# A nanobody against a cupin type-2 domain-containing protein

The starting design was a 124-residue nanobody that lay across loops, strands and a short helical stretch of its target, a cupin type-2 domain-containing protein. All structures, and all gains, losses and ties in binding, were computed rather than measured.

Target sequence: MKIKRNGSDPSAKGPADYFTGTVRIDAPFQGTIPAQVSGATVTFEPGARTAWHTHPLGQTLIVLSGSGRAQREGGAVEEIRAGDIIWFEPGEKHWHGASATTAMTHIAIAEALDGKVVDWMEKVTDEQYRG

Starting nanobody: QVQLVESGGGSVQAGGSLRLSCAASGSTLSDYDVAWFRQAPGKGREGVAVINDDPRYRDAVKGRFTISQDNAKNTLYLQMNSLKPEDTAMYYCAASDIQVYLFGWQDIKLWGYWGQGTQVTVSS

This is the structural model for those sequences.
Amino acid sequence: MKIKRNGSDPSAKGPADYFTGTVRIDAPFQGTIPAQVSGATVTFEPGARTAWHTHPLGQTLIVLSGSGRAQREGGAVEEIRAGDIIWFEPGEKHWHGASATTAMTHIAIAEALDGKVVDWMEKVTDEQYRG
Amino acid sequence: QVQLVESGGGSVQAGGSLRLSCAASGSTLSDYDVAWFRQAPGKGREGVAVINDDPRYRDAVKGRFTISQDNAKNTLYLQMNSLKPEDTAMYYCAASDIQVYLFGWQDIKLWGYWGQGTQVTVSS
């Protein structure tokens, strides 16, 4: 049994290439081989969001606090809230982030396939973000 | 700012072995995720092996290459056994101050610090 204590790892800033706005990454974890699962707690400042991206084995979000926005390619922008669980299908192009006026925190969980977890694509424009 | 210098490259016949070293300075290497990448002529840079809790490898080198780190010497190693002509490439040491497993270690954009590279040539 392993316990990740909150605050035991330094907080990290989300890479600017993959996010618009300010994003914090906390409490990172990785399963032990042969497990390929990994995840972290991700906090988005208001208006901050991921770039468009896919996950080869999908992605699960568990919203912990605040109000956010998410969209799959070809779908409407959807509101996501604390307590929601969002699952993106393998290969489904999507993005997610905070609402325009409030921060949002979620756990993100994904699996690696041959060292790849995510394929990052273009940034989400302000027009796309608004819906 | 961590600085990285590779060494140990050279020419070897197929089936041979080489050991690459990457000396780090300016920071403690154990504070970073660390990896070896390679780039063959005319191709993109690709990940070979990474340490970010456990060692992980691209499939093409599993069982032949071993990544290791000596924190006392602030040095990263790549032991390369059973070398093949397709292993011919410039080999780069890389470090990242983020947890690369969260985004997939094969993504070269995650790696903020690079050495200048050391050439490995495997003749048939």

Numbering runs sequentially along each chain and follows no antibody scheme. The binder's CDR3 loop supplied most of the interface. Its Y101 rested against target F29, Q30 and S38, its L102 against target P28, G39 and A40, and its F103 among target P15, Y18, F19, I25 and W120. Binder W105 and Q106 met the target loop around G115, while binder D107, K109 and L110 gathered at target Y18. From CDR2, D54 and R56 leaned on target I33, and R56 hydrogen-bonded to target Q36.

## Round 1: Y to F at position 101

The Y to F variant, set against the starting design, was predicted to be an equivalent binder, and the tyrosine stayed. The phenylalanine still lay against target F29, Q30 and S38 and also reached P28, but hydrogen bonds to the F29 backbone and to S38 disappeared. This suggested that the ring mattered more than those bonds.

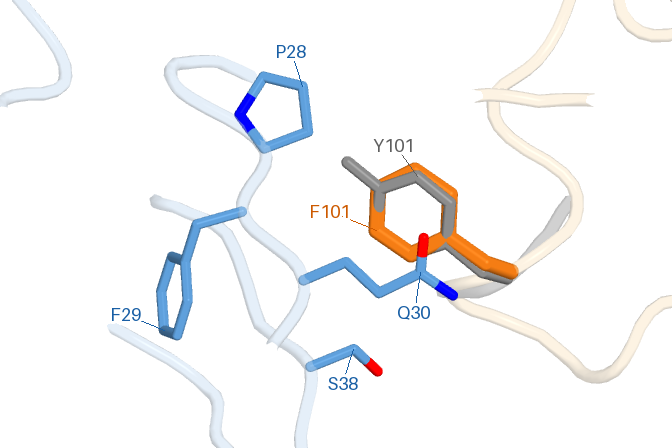
Y to F at binder position 101 beside target P28, F29, Q30 and S38, with the old side chain gray, the new one orange and target residues blue. These views use one predicted model apiece and draw its polar contacts as dashes; the text follows the consensus of the predictions, so the two can differ.

## Round 2: D to L at position 53

The binding prediction for D to L at position 53 was no change. The aspartate had only grazed target Q30, whereas leucine settled against it. Laying a hydrocarbon on a polar residue apparently offered little, and the swap was dropped.

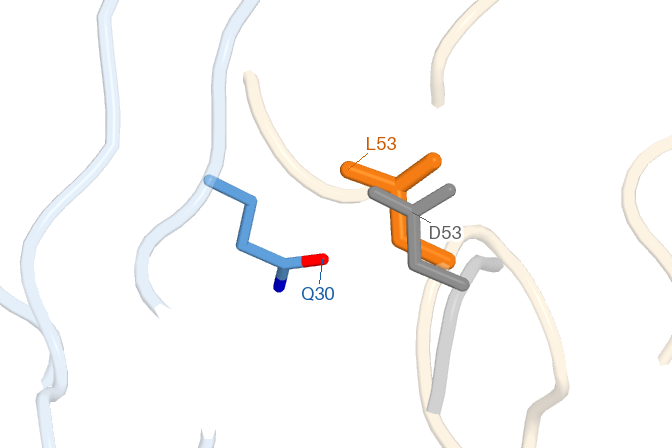
D to L at binder position 53, beside target Q30.

## Round 3: R to L at position 58

With R to L at position 58, predicted affinity was similar to that of the starting design. The arginine had brushed target D114, and leucine found no lasting partner. The position seemed peripheral, and the arginine remained.

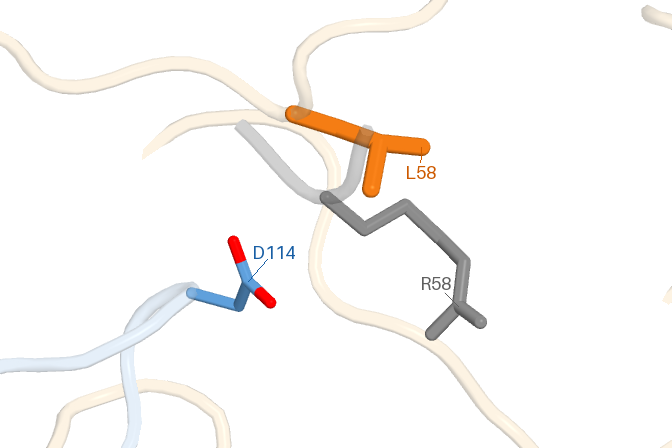
R to L at binder position 58, with target D114.

## Round 4: I to L at position 98 and Q to K at position 99

The variant carrying both swaps was predicted to be a stronger binder and became the best design so far. Binder residues 98 and 99 still met target P15 and P28, respectively, while binder Y101 gained contact with P28. The loop may have seated better, but the contacts did not show which swap was responsible.

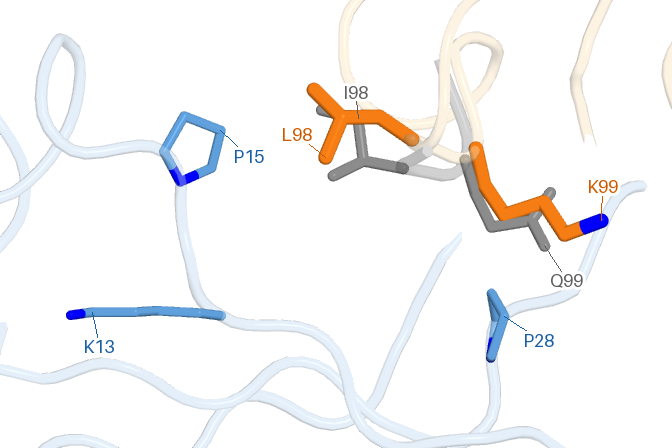
I to L at binder position 98 and Q to K at 99, with target K13, P15 and P28.

## Round 5: Y to M at position 101

The computed result for Y to M at position 101 was a loss of binding, so the tyrosine stayed. It had spanned target P28, F29, Q30 and S38, whereas methionine held only Q30 and lacked the hydrogen bonds to F29 and S38. Elsewhere, binder R56 lost a hydrogen bond it had been making to target Q30, although binder F103 gained contact with target F19. A flexible chain was probably a poor replacement for a flat ring on this patch.

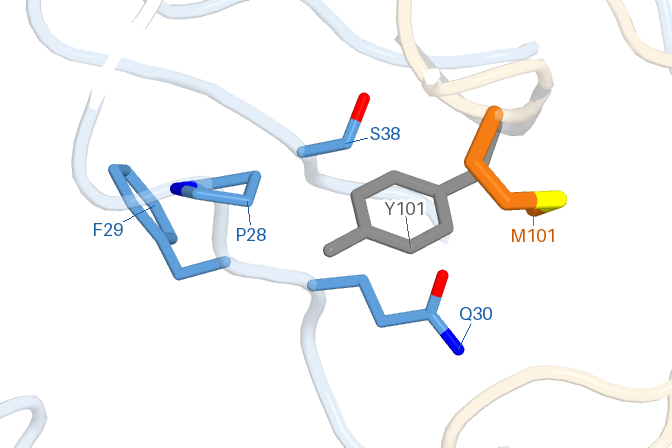
Y to M at binder position 101, with target P28, F29, Q30 and S38.

## Round 6: L to I at position 110

With L to I at position 110, predicted affinity was higher than for the best design so far, and the swap was carried forward. Both isomers rested against target Y18. Branching nearer the backbone may have improved the fit or steadied the loop, but the contacts did not explain the gain.

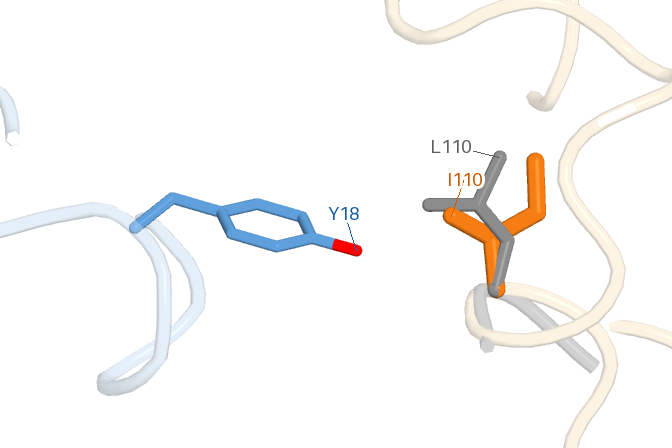
L to I at binder position 110, beside target Y18.

## Round 7: L to E at position 102, G to R at 104 and I to V at 110

This triple variant was predicted to be a far weaker binder than the best design so far and was set aside. It could not be placed reliably on the target, so only the old contacts offered clues. Glutamate brought a charge to where leucine had covered nonpolar target P28, G39 and A40. Arginine added bulk where glycine had skimmed target G115, K116 and V117, and valine shortened the side chain at target Y18. Any of these could have contributed.

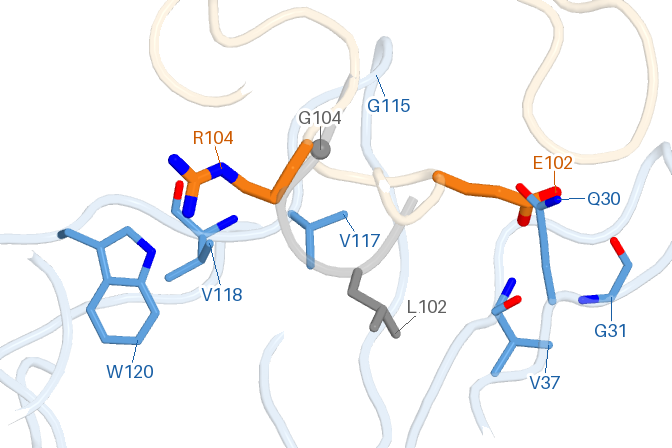
L to E at binder position 102 and G to R at 104, laid onto the earlier design's pose, with target residues including Q30, V37, V117 and W120.

## Round 8: Y to I at position 101 and G to K at position 104

The binding prediction for this pair was a large loss, and neither swap was kept. Isoleucine touched target Q30, S38 and V117 but gave up P28, F29 and the tyrosine's hydrogen bonds. Lysine left the target loop around G115 and only brushed Y18 and W120.

The nanobody shifted, and its R56 lost its hold on target Q30, G31 and I33. New contacts, including a salt bridge from binder K109 to target D17, did not compensate. The missing ring and the added bulk were both plausible causes.

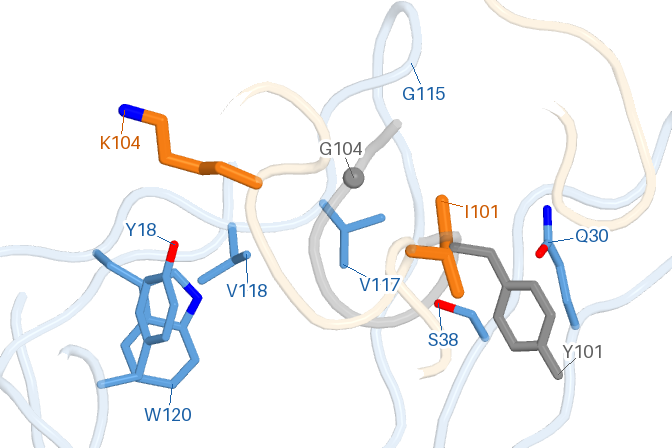
Y to I at binder position 101 and G to K at 104, with target residues including Y18, Q30, S38, V117 and W120.

## Round 9: Y to F at position 101

When Y to F at position 101 was tried on the updated design, predicted affinity was again similar, and the tyrosine remained. Phenylalanine preserved the contacts with target P28, F29, Q30 and S38, along with the bond from its own backbone to S38. Only the hydrogen bond to the F29 backbone went, further evidence that the hydroxyl was dispensable.

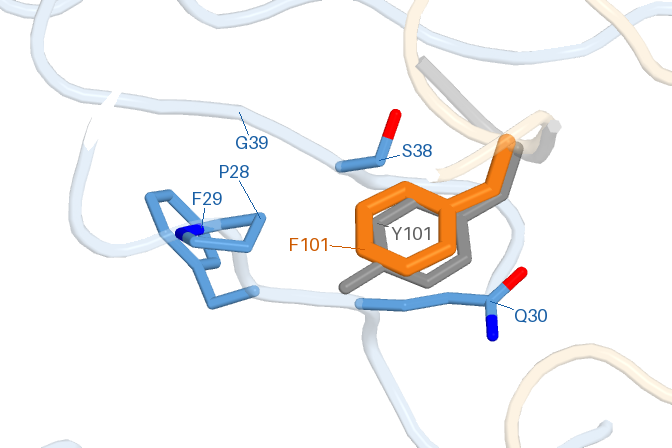
Y to F at binder position 101, with target P28, F29, Q30, S38 and G39.

## Round 10: R to N at position 56, W to E at 105 and D to T at 107

Set against the best design so far, this variant was modelled as a far weaker binder and was discarded. No dependable placement emerged. Binder R56 had hydrogen-bonded to target Q30 and the backbones of G31 and A35, a spread probably beyond the reach of asparagine. Binder W105 had lain against target G115, and glutamate there might have been repelled by nearby target D114. Binder D107 had only grazed target Y18. The effects of the swaps could not be separated.

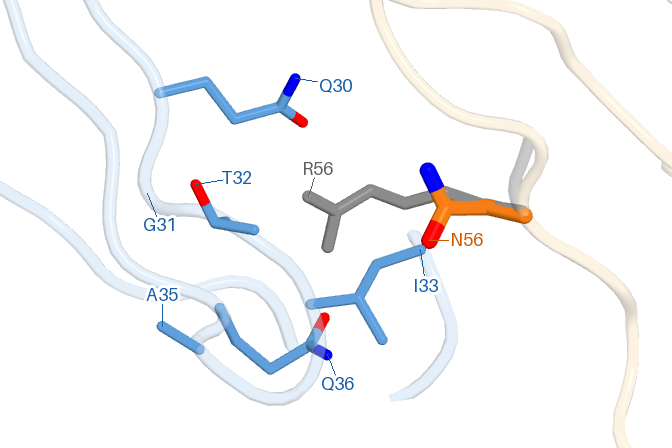
R to N at binder position 56, laid onto the earlier design's pose, with target Q30 to I33, A35 and Q36.

## Round 11: P to K at position 55 and W to F at position 105

The computed result for these two swaps was a large gain in binding, and both were carried forward. Lysine, like proline, made only glancing contact with target I33. Phenylalanine kept the tryptophan's contact and main-chain hydrogen bond with target G115.

The differences appeared elsewhere. Binder D59 settled against target D114 and formed a backbone hydrogen bond to it, while binder D107 closed on target Y18. Removing a rigid proline or trimming a large ring may have let the loops adjust, though neither swap was tested alone.

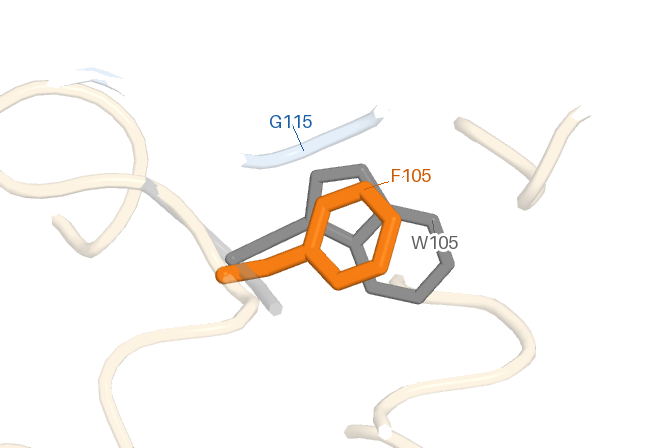
W to F at binder position 105, beside target G115.

## Round 12: D to E at position 53, V to T at 100 and F to Y at 103

With these three swaps, predicted affinity was higher, and the variant became the best design so far. Binder residue 53 still only skimmed target Q30, and residue 100 still had no stable partner. Tyrosine at 103 kept target P15 and Y18 but lost W120, while binder N52 gained a backbone hydrogen bond to target Q30. That bond may have helped, but no single swap could be credited.

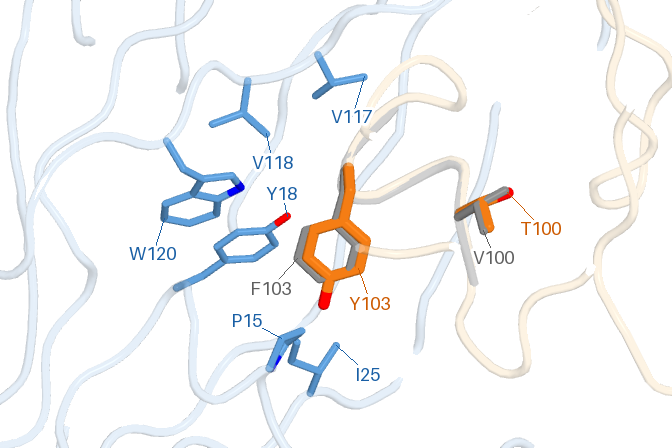
F to Y at binder position 103 and V to T at 100, with target residues including P15, Y18, I25 and W120.

## Round 13: Y to I at position 103

The Y to I variant was predicted to be a weaker binder than the best design so far and was not kept. Isoleucine retained target Y18, reached V118 and W120, and made main-chain hydrogen bonds with V117 and V118, but it left P15. Target Y18 lost its hydrogen bond with binder D107 and its contact with binder K109, and binder R56 lost its bond to target Q36. An aromatic ring seemed to suit the target's P15 and Y18 better, as rings often stack well against proline and tyrosine.

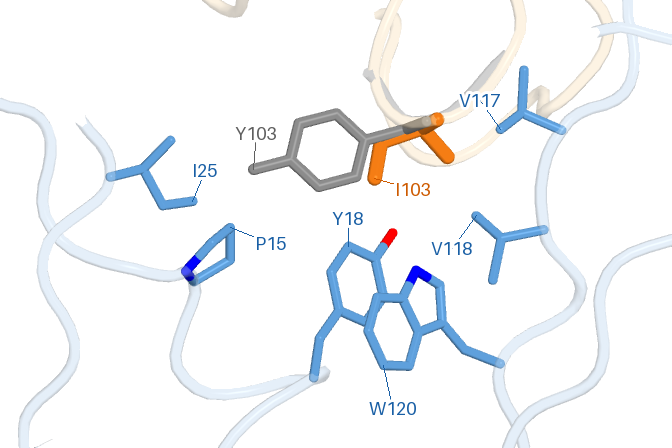
Y to I at binder position 103, with target P15, Y18, I25, V117, V118 and W120.

## Round 14: R to L at position 56 and G to H at position 104

The binding prediction for this pair was a large loss, and both swaps were dropped. The arginine had hydrogen-bonded to target Q30, Q36 and the backbones of G31 and A35. Leucine, whose side chain cannot form such bonds, made no persistent contact. Histidine did reach target K116, but binder N52 and D59 lost their backbone bonds to the target, and binder D54 left target I33. Loss of the arginine's network was a likely cause, although bulk at 104 may have shared in it.

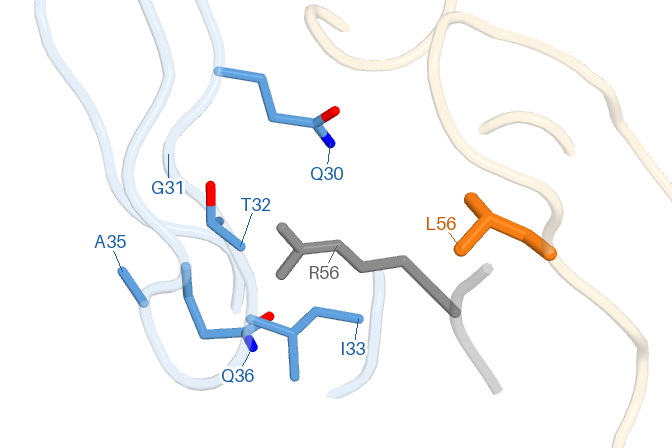
R to L at binder position 56, with target Q30 to I33, A35 and Q36.

## Round 15: R to T at position 56 and G to Y at position 104

With these two swaps, predicted affinity was far lower than for the best design so far, which stayed unchanged. The variant had no trustworthy placement. Threonine was probably too short to replace the arginine's bonds along the target loop from Q30 to Q36, and tyrosine may have crowded target G115 to V117.

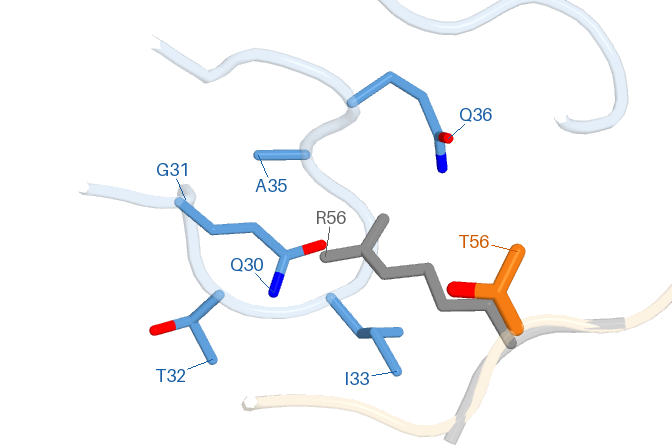
R to T at binder position 56, laid onto the earlier design's pose, with target Q30 to I33, A35 and Q36.

## The resulting design

The best design overall came from round 12 and was predicted to bind far better than the start. It carried D to E at position 53, P to K at 55, I to L at 98, Q to K at 99, V to T at 100, F to Y at 103, W to F at 105 and L to I at 110.

Final nanobody: QVQLVESGGGSVQAGGSLRLSCAASGSTLSDYDVAWFRQAPGKGREGVAVINEDKRYRDAVKGRFTISQDNAKNTLYLQMNSLKPEDTAMYYCAASDLKTYLYGFQDIKIWGYWGQGTQVTVSS

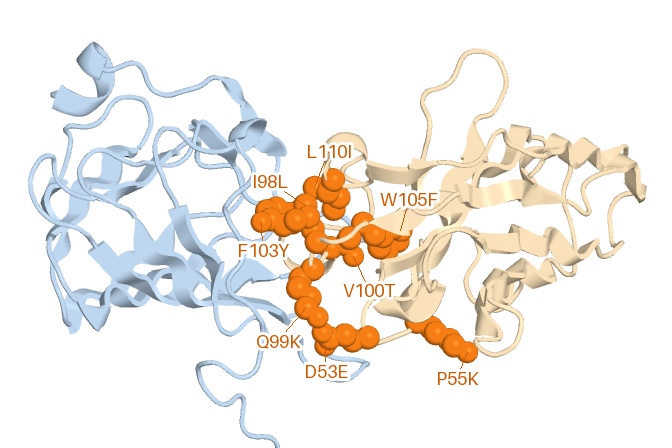
The whole final complex, with the target pale blue, the binder pale orange and side chains that differ from the start as orange spheres.

## What this target wants from a binder

The predictions favored an interface carried by CDR3 and supported by CDR2. On the binder, they preferred an aromatic ring at 101, either Y or F, against target P28 to Q30 and S38, and another at 103 against target P15 and Y18. At binder position 110, also facing target Y18, isoleucine was preferred to leucine. The best design kept a nonpolar L102 over target P28, G39 and A40, main-chain bonds from its F105 and Q106 to target G115, and a long hydrogen-bond donor, R56, at the target loop from Q30 to Q36.

The predictions disfavored the nonaromatic replacements tried at binder positions 101 and 103, even when new contacts formed. Every variant that replaced binder R56, enlarged G104, or put glutamate at 102 or 105 fared far worse. Those swaps always came with others, so their individual costs remained uncertain, but the cautious course was to avoid them and refine the interface through mostly conservative swaps.